User: How does a small helical binder grip a surface where greasy side chains lie among acidic and basic ones? It has to cover the former while finding suitable partners for the latter. The target is a DUF2267 domain-containing protein.

Target sequence: MPPTHPPDFEHSIHSANIWLKAVSEALDTEDRHLAHRILRTWLHTFRDRLTVDVTANFAAQLPELVRGAYYDGWDPSVVPVKYDRQGYIDRFVQEAKVTAEDVPRIAAAVTTVVREHVSPGHLEAALEQLPHDIRALLLQPAA

Starting minibinder: MSEELLEKIIEYAKEMAKKIDKEFEKHGKDVHIDPRDFEAEFLFFYYLDGDDEDEIIEYIKKYR

The two are predicted to dock like this:
């Protein structure tokens, strides 16, 4: 009989650790709980601005454990949630427990990590659904 | 991970996948969520964050 957890459990954990390590490095932190919370927050605030179709298409690019985080708490009956740049920052602060002044740097850093690990076409398609000022926030160069 | 906690995670995952499948159906889409995607989040909490089983059970009780 197969084991009670996923057949590729070690592979799934390894893939998630690659992402968490990349986020930790991009944020210059050794706090893995913070890195996980920030990654979750980025995924949630990104996902909630997308239509149901684009949300599902982007999810297919994520490793299993990251996709789990991405879908957790998702309410497709209310998406896309039409918040502006300030609303994006406020939501990021509330979930990630970071200061508002750090959100542009943090969000852009995670965007860079995501870009390195997913298909550029899928990321670009999703980014096109964001308001220009949120898209610019996510794509700004590291300082 | 205990067998009891695993059963709770599986039940939660099935409920979430079913909820989302219904929303895709309302949008005319034939897209089905694999419940394992929701199970995966708790593997994140348990194995990568080091959350204990009581913390995970508490999270599940806040089912959305």
């Amino acid at each position: 009989m197969p084991p009670t957890h996923p057949p590729d459990f070690e592979h799934s954990i390894h893939s998630a650790n690659i992402w968490l390590k990349a986020v930790s490095e991009a944020l210059d932190t050794e706090d893995r709980h913070l890195a996980h919370r920030i990654l979750r927050t980025w995924l949630h605030t990104f996902r909630d601005r997308l239509t149901v179709d684009v949300t599902a298409n982007f999810a297919a690019q994520l490793p299993e454990l990251v996709r789990g985080a991405y879908y957790d708490g998702w309410d497709p009956s209310v998406v896309p949630v039409k918040y502006d740049r300030q609303g994006y920052i406020d939501r990021f602060v509330q979930e990630a427990k970071v200061t508002a002044e750090d959100v542009p740097r943090i969000a852009a850093a995670v965007t860079t990590v995501v870009r390195e690990h997913v298909s550029p076409g899928h990321l670009e398609a999703a980014l096109e659904q964001l308001p220009h000022d949120i898209r610019a926030l996510l794509l700004q160069p590291a300082a | 991970m205990s067998e009891e906690l695993l059963e709770k995670i599986i039940e939660y995952a099935k409920e979430m996948a079913k909820k989302i499948d219904k929303e895709f159906e309302k949008h005319g889409k034939d897209v089905h969520i694999d419940p394992r995607d929701f199970e995966a989040e708790f593997l994140f909490f348990y194995y990568l964050d080091g959350d204990d089983e009581d913390e995970i059970i508490e999270y599940i009780k806040k089912y959305r």

Advisor: The site is mostly helical, with an adjoining loop, and the binder meets it with its first two helices. Every structure and binding outcome here is computed, not measured.

User: Which direction does predicted binding move with D49G in the binder's second helix?

Advisor: Nowhere; it stays about flat. The aspartate lies against target H33 and hydrogen-bonds to target H36. Glycine keeps only the backbone hydrogen bond to H33, so the acid appears dispensable. The start remains the baseline.

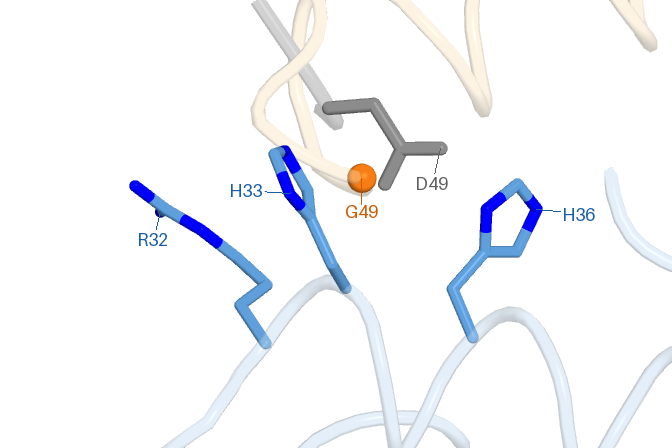
D49G near target H33 and H36, with the old side chain gray, the new one orange and target residues blue. The close-ups each come from a single predicted structure, whose polar contacts are dashed; the text goes by what most predictions agree on, which may be fewer bonds.

User: Is the F44Y variant a predicted upgrade or downgrade?

Advisor: Neither; a sideways move, so it is not kept. The phenylalanine sits among target A16, L20, H36 and L65. Tyrosine retains all but A16, suggesting that this largely greasy patch tolerates a hydroxyl without rewarding it.

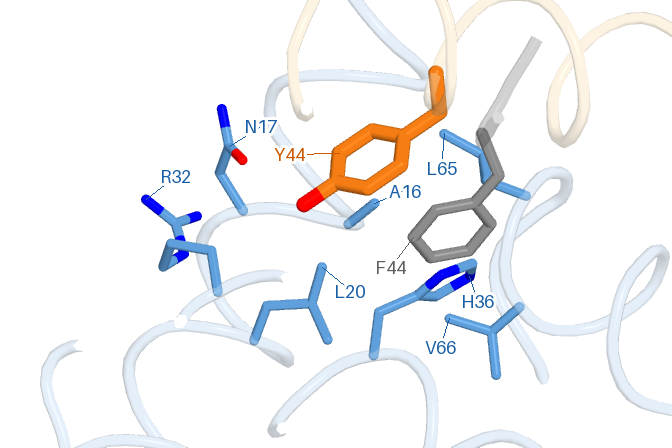
F44Y among target A16, L20, H36 and L65.

User: Is modelled binding enhanced by F38Y, F44I and D49N together?

Advisor: No, diminished, and no reliable docked arrangement emerges. Binder F38 only grazes target Y71 and D72 beforehand, whereas F44 is well surrounded. Losing that ring might matter, but the edits cannot be separated.

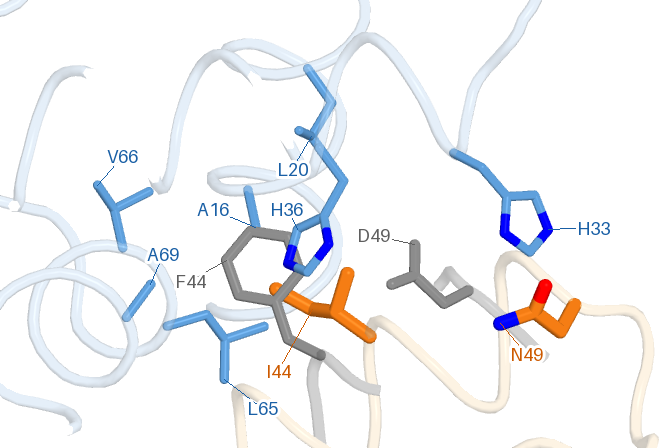
F44I and D49N near target L20, H33, H36 and L65.

User: Which way does E41Y move predicted binding?

Advisor: Upward, making this the new baseline. In mid-helix, the glutamate forms a salt bridge with target R40 but sits near the like-charged target D72. Tyrosine hydrogen-bonds to target H36 and R40 while still covering G68, A69 and D72. A neutral ring probably suits these mixed charges because it keeps polar bonding without the repulsion.

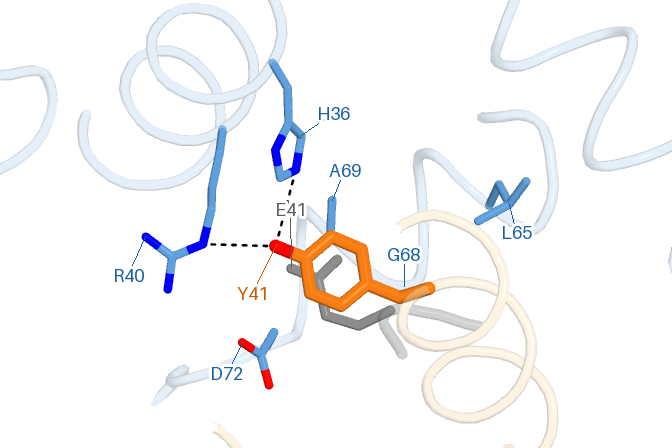
E41Y among target H36, R40, G68, A69 and D72.

User: Is D37A an upgrade or a downgrade in the predictions?

Advisor: Neither, so D37 stays. It pairs with target R67 but lies close to acidic target E64. Alanine simply touches E64, and losing both attraction and repulsion may roughly cancel.

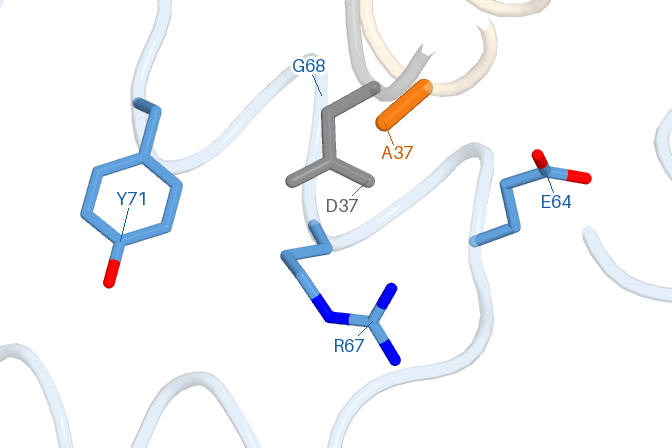
D37A beside target E64 and R67.

User: Do Y12F, R36E and D49N enhance computed binding?

Advisor: No, it is diminished, and the binder's placement becomes uncertain. Y12F removes the hydroxyl bonded to target D72, R36E puts an acid where arginine paired with target E64, and D49N alters a partner of target H36. Any of them could contribute.

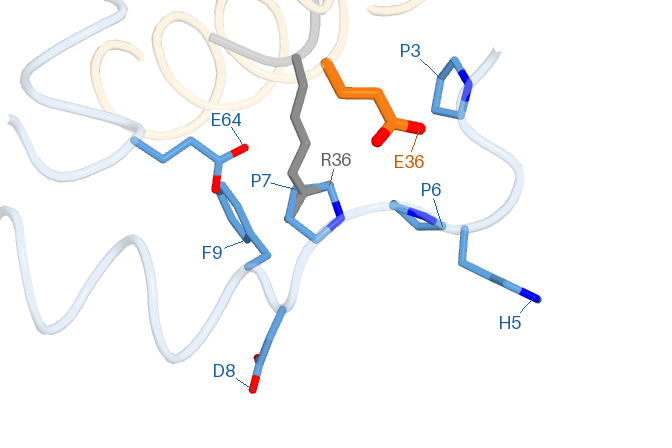
R36E near target D8, F9 and E64.

User: Where does predicted binding go with F38L?

Advisor: It stays about level, and the baseline holds. Leucine touches target Y71 and D72 as phenylalanine does, and adds G68. Aromaticity seems optional here.

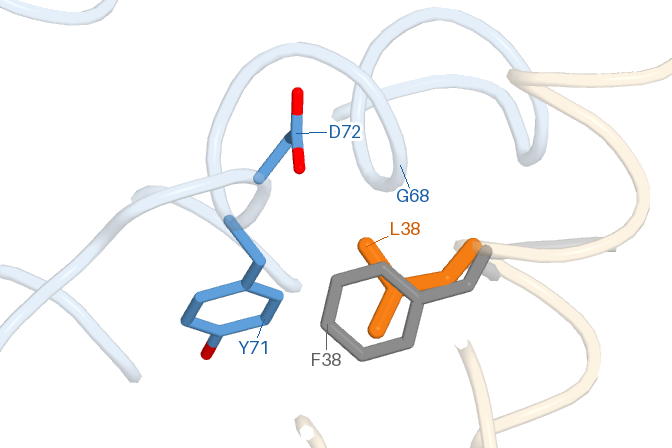
F38L beside target G68, Y71 and D72.

User: Are E23Q, H27F and Y41F a modelled upgrade or downgrade?

Advisor: A downgrade, with no trustworthy model of the complex. Beforehand, binder E23 rests against target P76 and S77, and binder H27 has no stable partner. Y41F deletes the hydroxyl that bonds to target H36 and R40, a plausible cause, though not an isolated one.

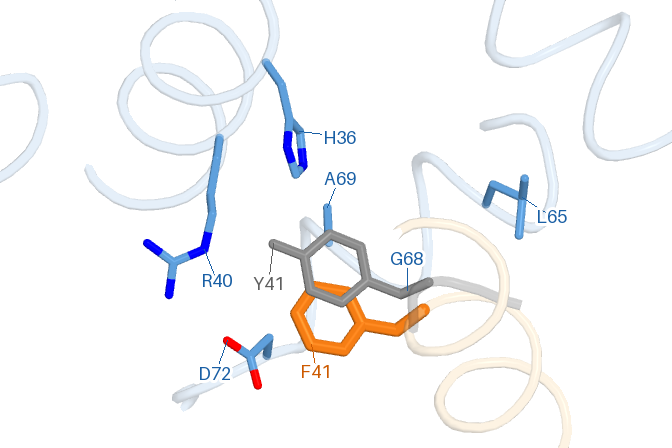
Y41F near target H36, R40 and D72.

User: Is predicted binding enhanced by D49S?

Advisor: Yes, greatly, and this becomes the baseline. Serine gives up the hydrogen bond to target H36 and only brushes H33. Elsewhere, binder I20 gains target Y71 and binder F42 gains target D72. The binder may seat better, but the contacts do not clearly explain the gain. Glycine also removed the acid, without benefit, albeit before E41Y.

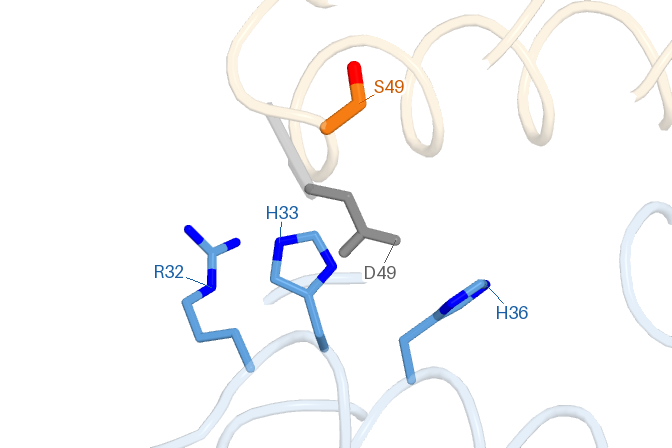
D49S beside target H33 and H36.

User: Which direction does modelled binding take with Y12R?

Advisor: Sharply downward, so Y12 stays. From the first helix, tyrosine hydrogen-bonds to target D72. Arginine finds no lasting partner despite its complementary charge, suggesting that placing the polar group precisely matters more.

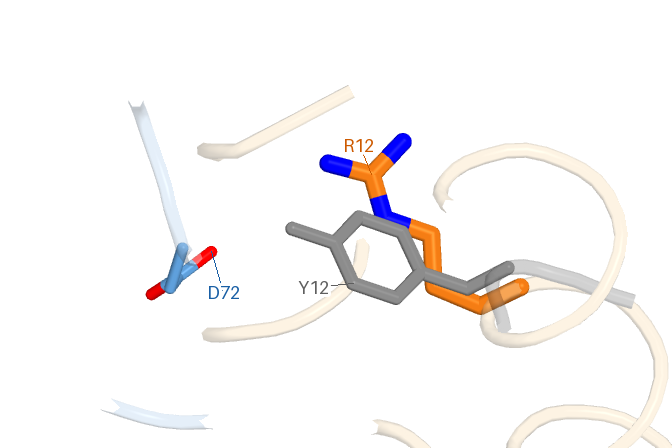
Y12R near target D72.

User: Is the variant with L6R, E23A and A40L a predicted upgrade or downgrade?

Advisor: A large upgrade, and all three carry forward. Binder position 6 has no steady target contact either way, and position 23 still touches target P76. Leucine 40 keeps target F9, a natural hydrophobic partner, but leaves E64 and L65. Binder Y12, M16 and K19 gain packing against target D72, G73 and P76, respectively, while binder R36 loses contacts. No single edit can be credited.

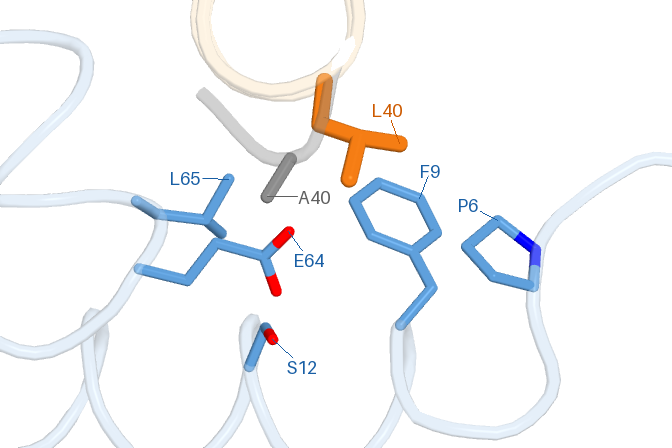
A40L near target F9, E64 and L65.

User: Does F45L enhance computed binding?

Advisor: No, it diminishes it, so F45 stays. The ring lies against target H36 and R40, whereas leucine scarcely reaches H36, and several first-helix contacts disappear. A flat aromatic face probably suits histidine and arginine better.

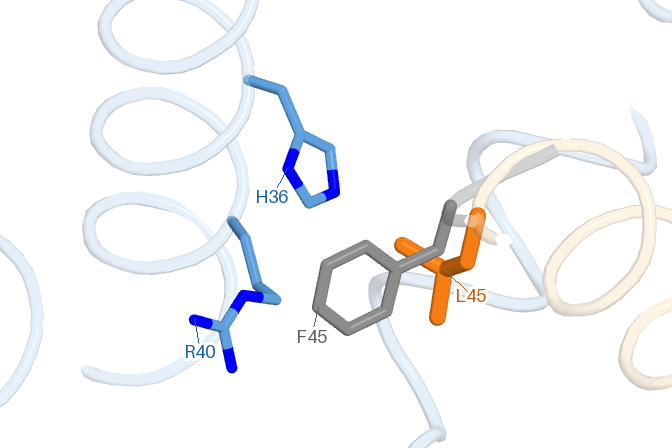
F45L beside target H36 and R40.

User: How does predicted binding move with Y59N?

Advisor: Steeply downward, and the edit is dropped. Reaching from the third helix, tyrosine contacts target R40 and D72 and hydrogen-bonds to D72. Asparagine only grazes R40; it is polar but apparently too short.

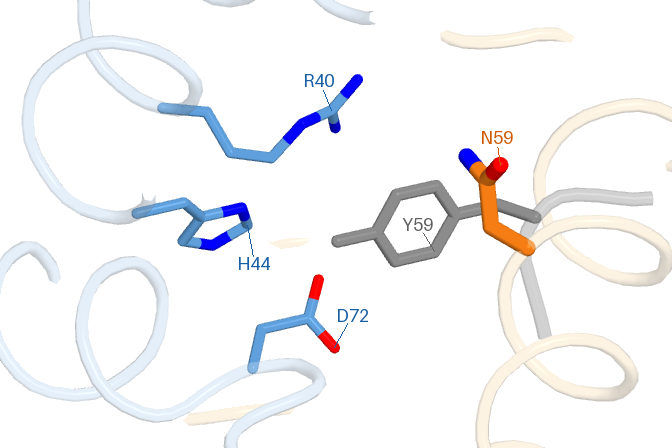
Y59N near target R40, H44 and D72.

User: Are D37A, L48S and D54E a modelled upgrade or downgrade?

Advisor: A large downgrade. Alanine loses the salt bridge to target R67, and binder position 54 has no steady contact either way. Serine 48 trades packing against target L20 and H36 for a backbone hydrogen bond to H33. Since D37A alone was neutral on an earlier baseline, the lost leucine is the likelier cause.

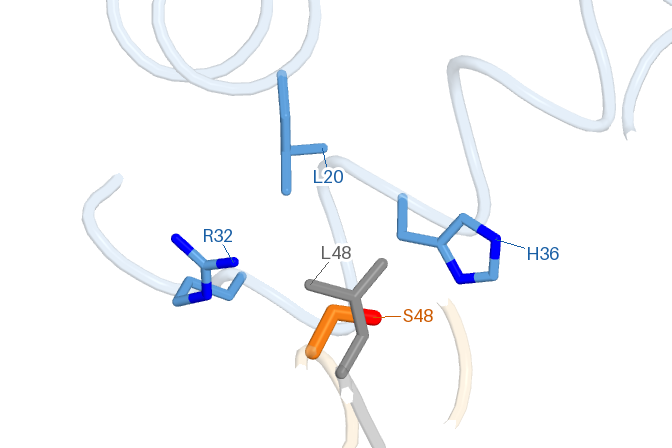
L48S near target L20, R32 and H36.

User: Is predicted binding enhanced by M16Q, F38I and L48S?

Advisor: No, greatly diminished. Glutamine loosens the contact with target G73, isoleucine loses target Y71, and serine again abandons target L20 and H36. Each gives up nonpolar packing, so the cost may be shared.

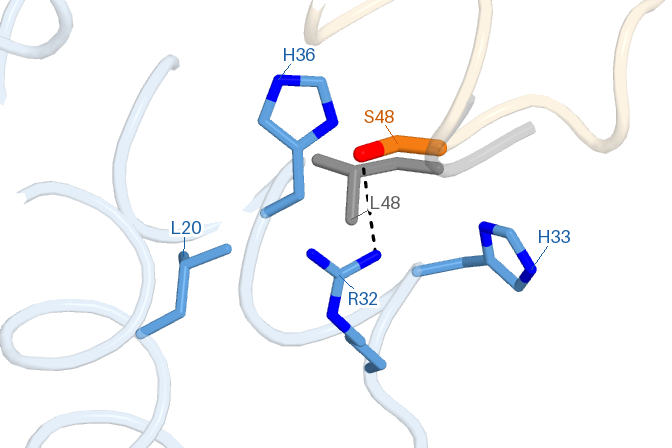
L48S among target L20, H33 and H36.

User: Which way do I33F, F45L and L48S take computed binding?

Advisor: Downward, so the baseline stands. In the binder's loop, phenylalanine keeps isoleucine's contact with target Y71. Leucine 45 loses target R40, and serine 48 leaves target L20 and H36, just skimming I13. F45L is unfavorable alone, so the effect of the others is unclear.

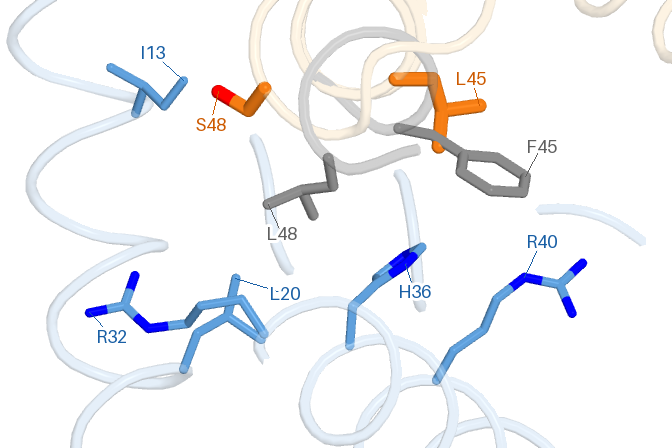
L48S and F45L near target I13, L20, H36 and R40.

User: Is F24L a predicted upgrade or downgrade?

Advisor: A downgrade, so F24 stays. This first-helix ring nestles among target V52, A56, Y71 and W74. Leucine meets the same residues only faintly, and probably underfills that hydrophobic patch.

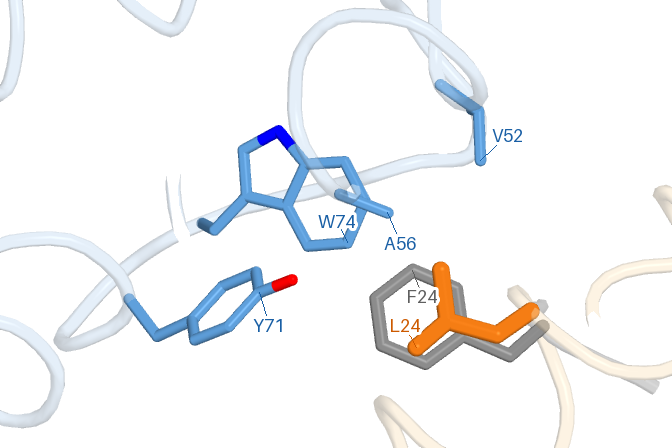
F24L among target V52, A56, Y71 and W74.

User: Do I20F, L40I and F45L enhance modelled binding?

Advisor: No, it is diminished. Phenylalanine 20 adds target P76 to Y71 and W74, and isoleucine 40 adds target S12, E64 and L65 to F9. But leucine 45 again loses target R40, and other first-helix contacts vanish. The additions evidently do not offset F45L.

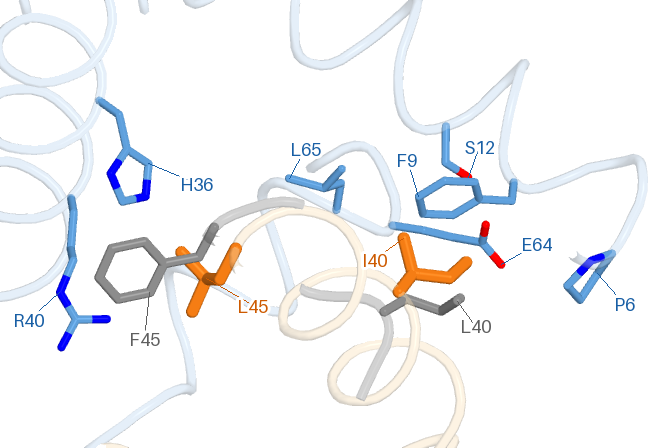
L40I and F45L near target F9, H36, R40 and L65.

User: Which direction does predicted binding move with I33K?

Advisor: Downward, so I33 stays. Lysine still touches target Y71 but brings a positive charge close to target R67, which likely repels it.

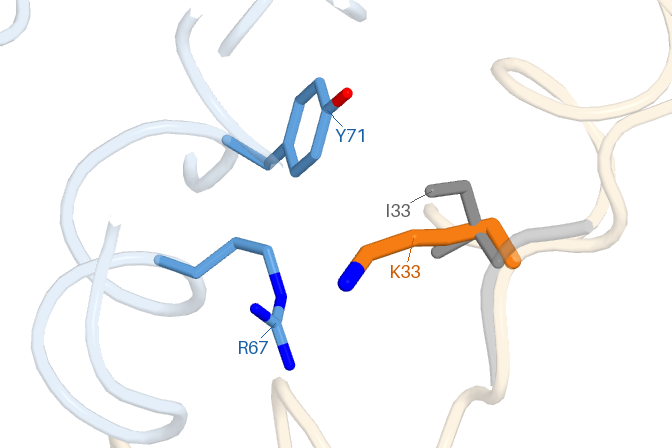
I33K beside target R67 and Y71.

User: Which design is best overall, and what does this target want?

Advisor: The best carries L6R, E23A, A40L, E41Y and D49S. It is predicted to bind far better than the start, with a confidently modelled interface.

Final sequence: MSEELREKIIEYAKEMAKKIDKAFEKHGKDVHIDPRDFELYFLFFYYLSGDDEDEIIEYIKKYR

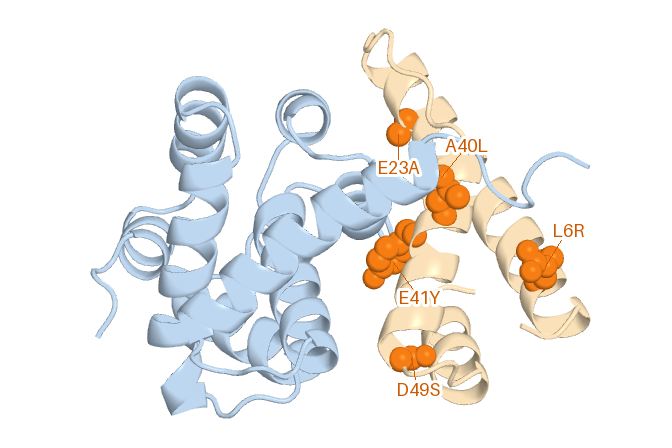
The final complex, with the target pale blue, the binder pale orange and side chains that differ from the start as orange spheres.

The predictions favor tyrosines at binder positions 12, 41 and 59, which combine packing with hydrogen bonds around target H36, R40 and D72. They favor phenylalanine at binder 24 for the patch around target V52 and W74, and at binder 45 against target H36 and R40.

Binder 44 accepts phenylalanine or tyrosine, 38 accepts phenylalanine or leucine, and 37 tolerates alanine. Serine is favored at 49, for unclear reasons. Leucine looks valuable at 48 and is compatible at 40, though both are changed only alongside other edits.

The predictions argue against shrinking the rings at binder 24, 45 and 59, swapping binder Y12 for arginine, or placing like charges together, as with an acid at binder 41 near target D72 or a lysine at binder 33 near target R67.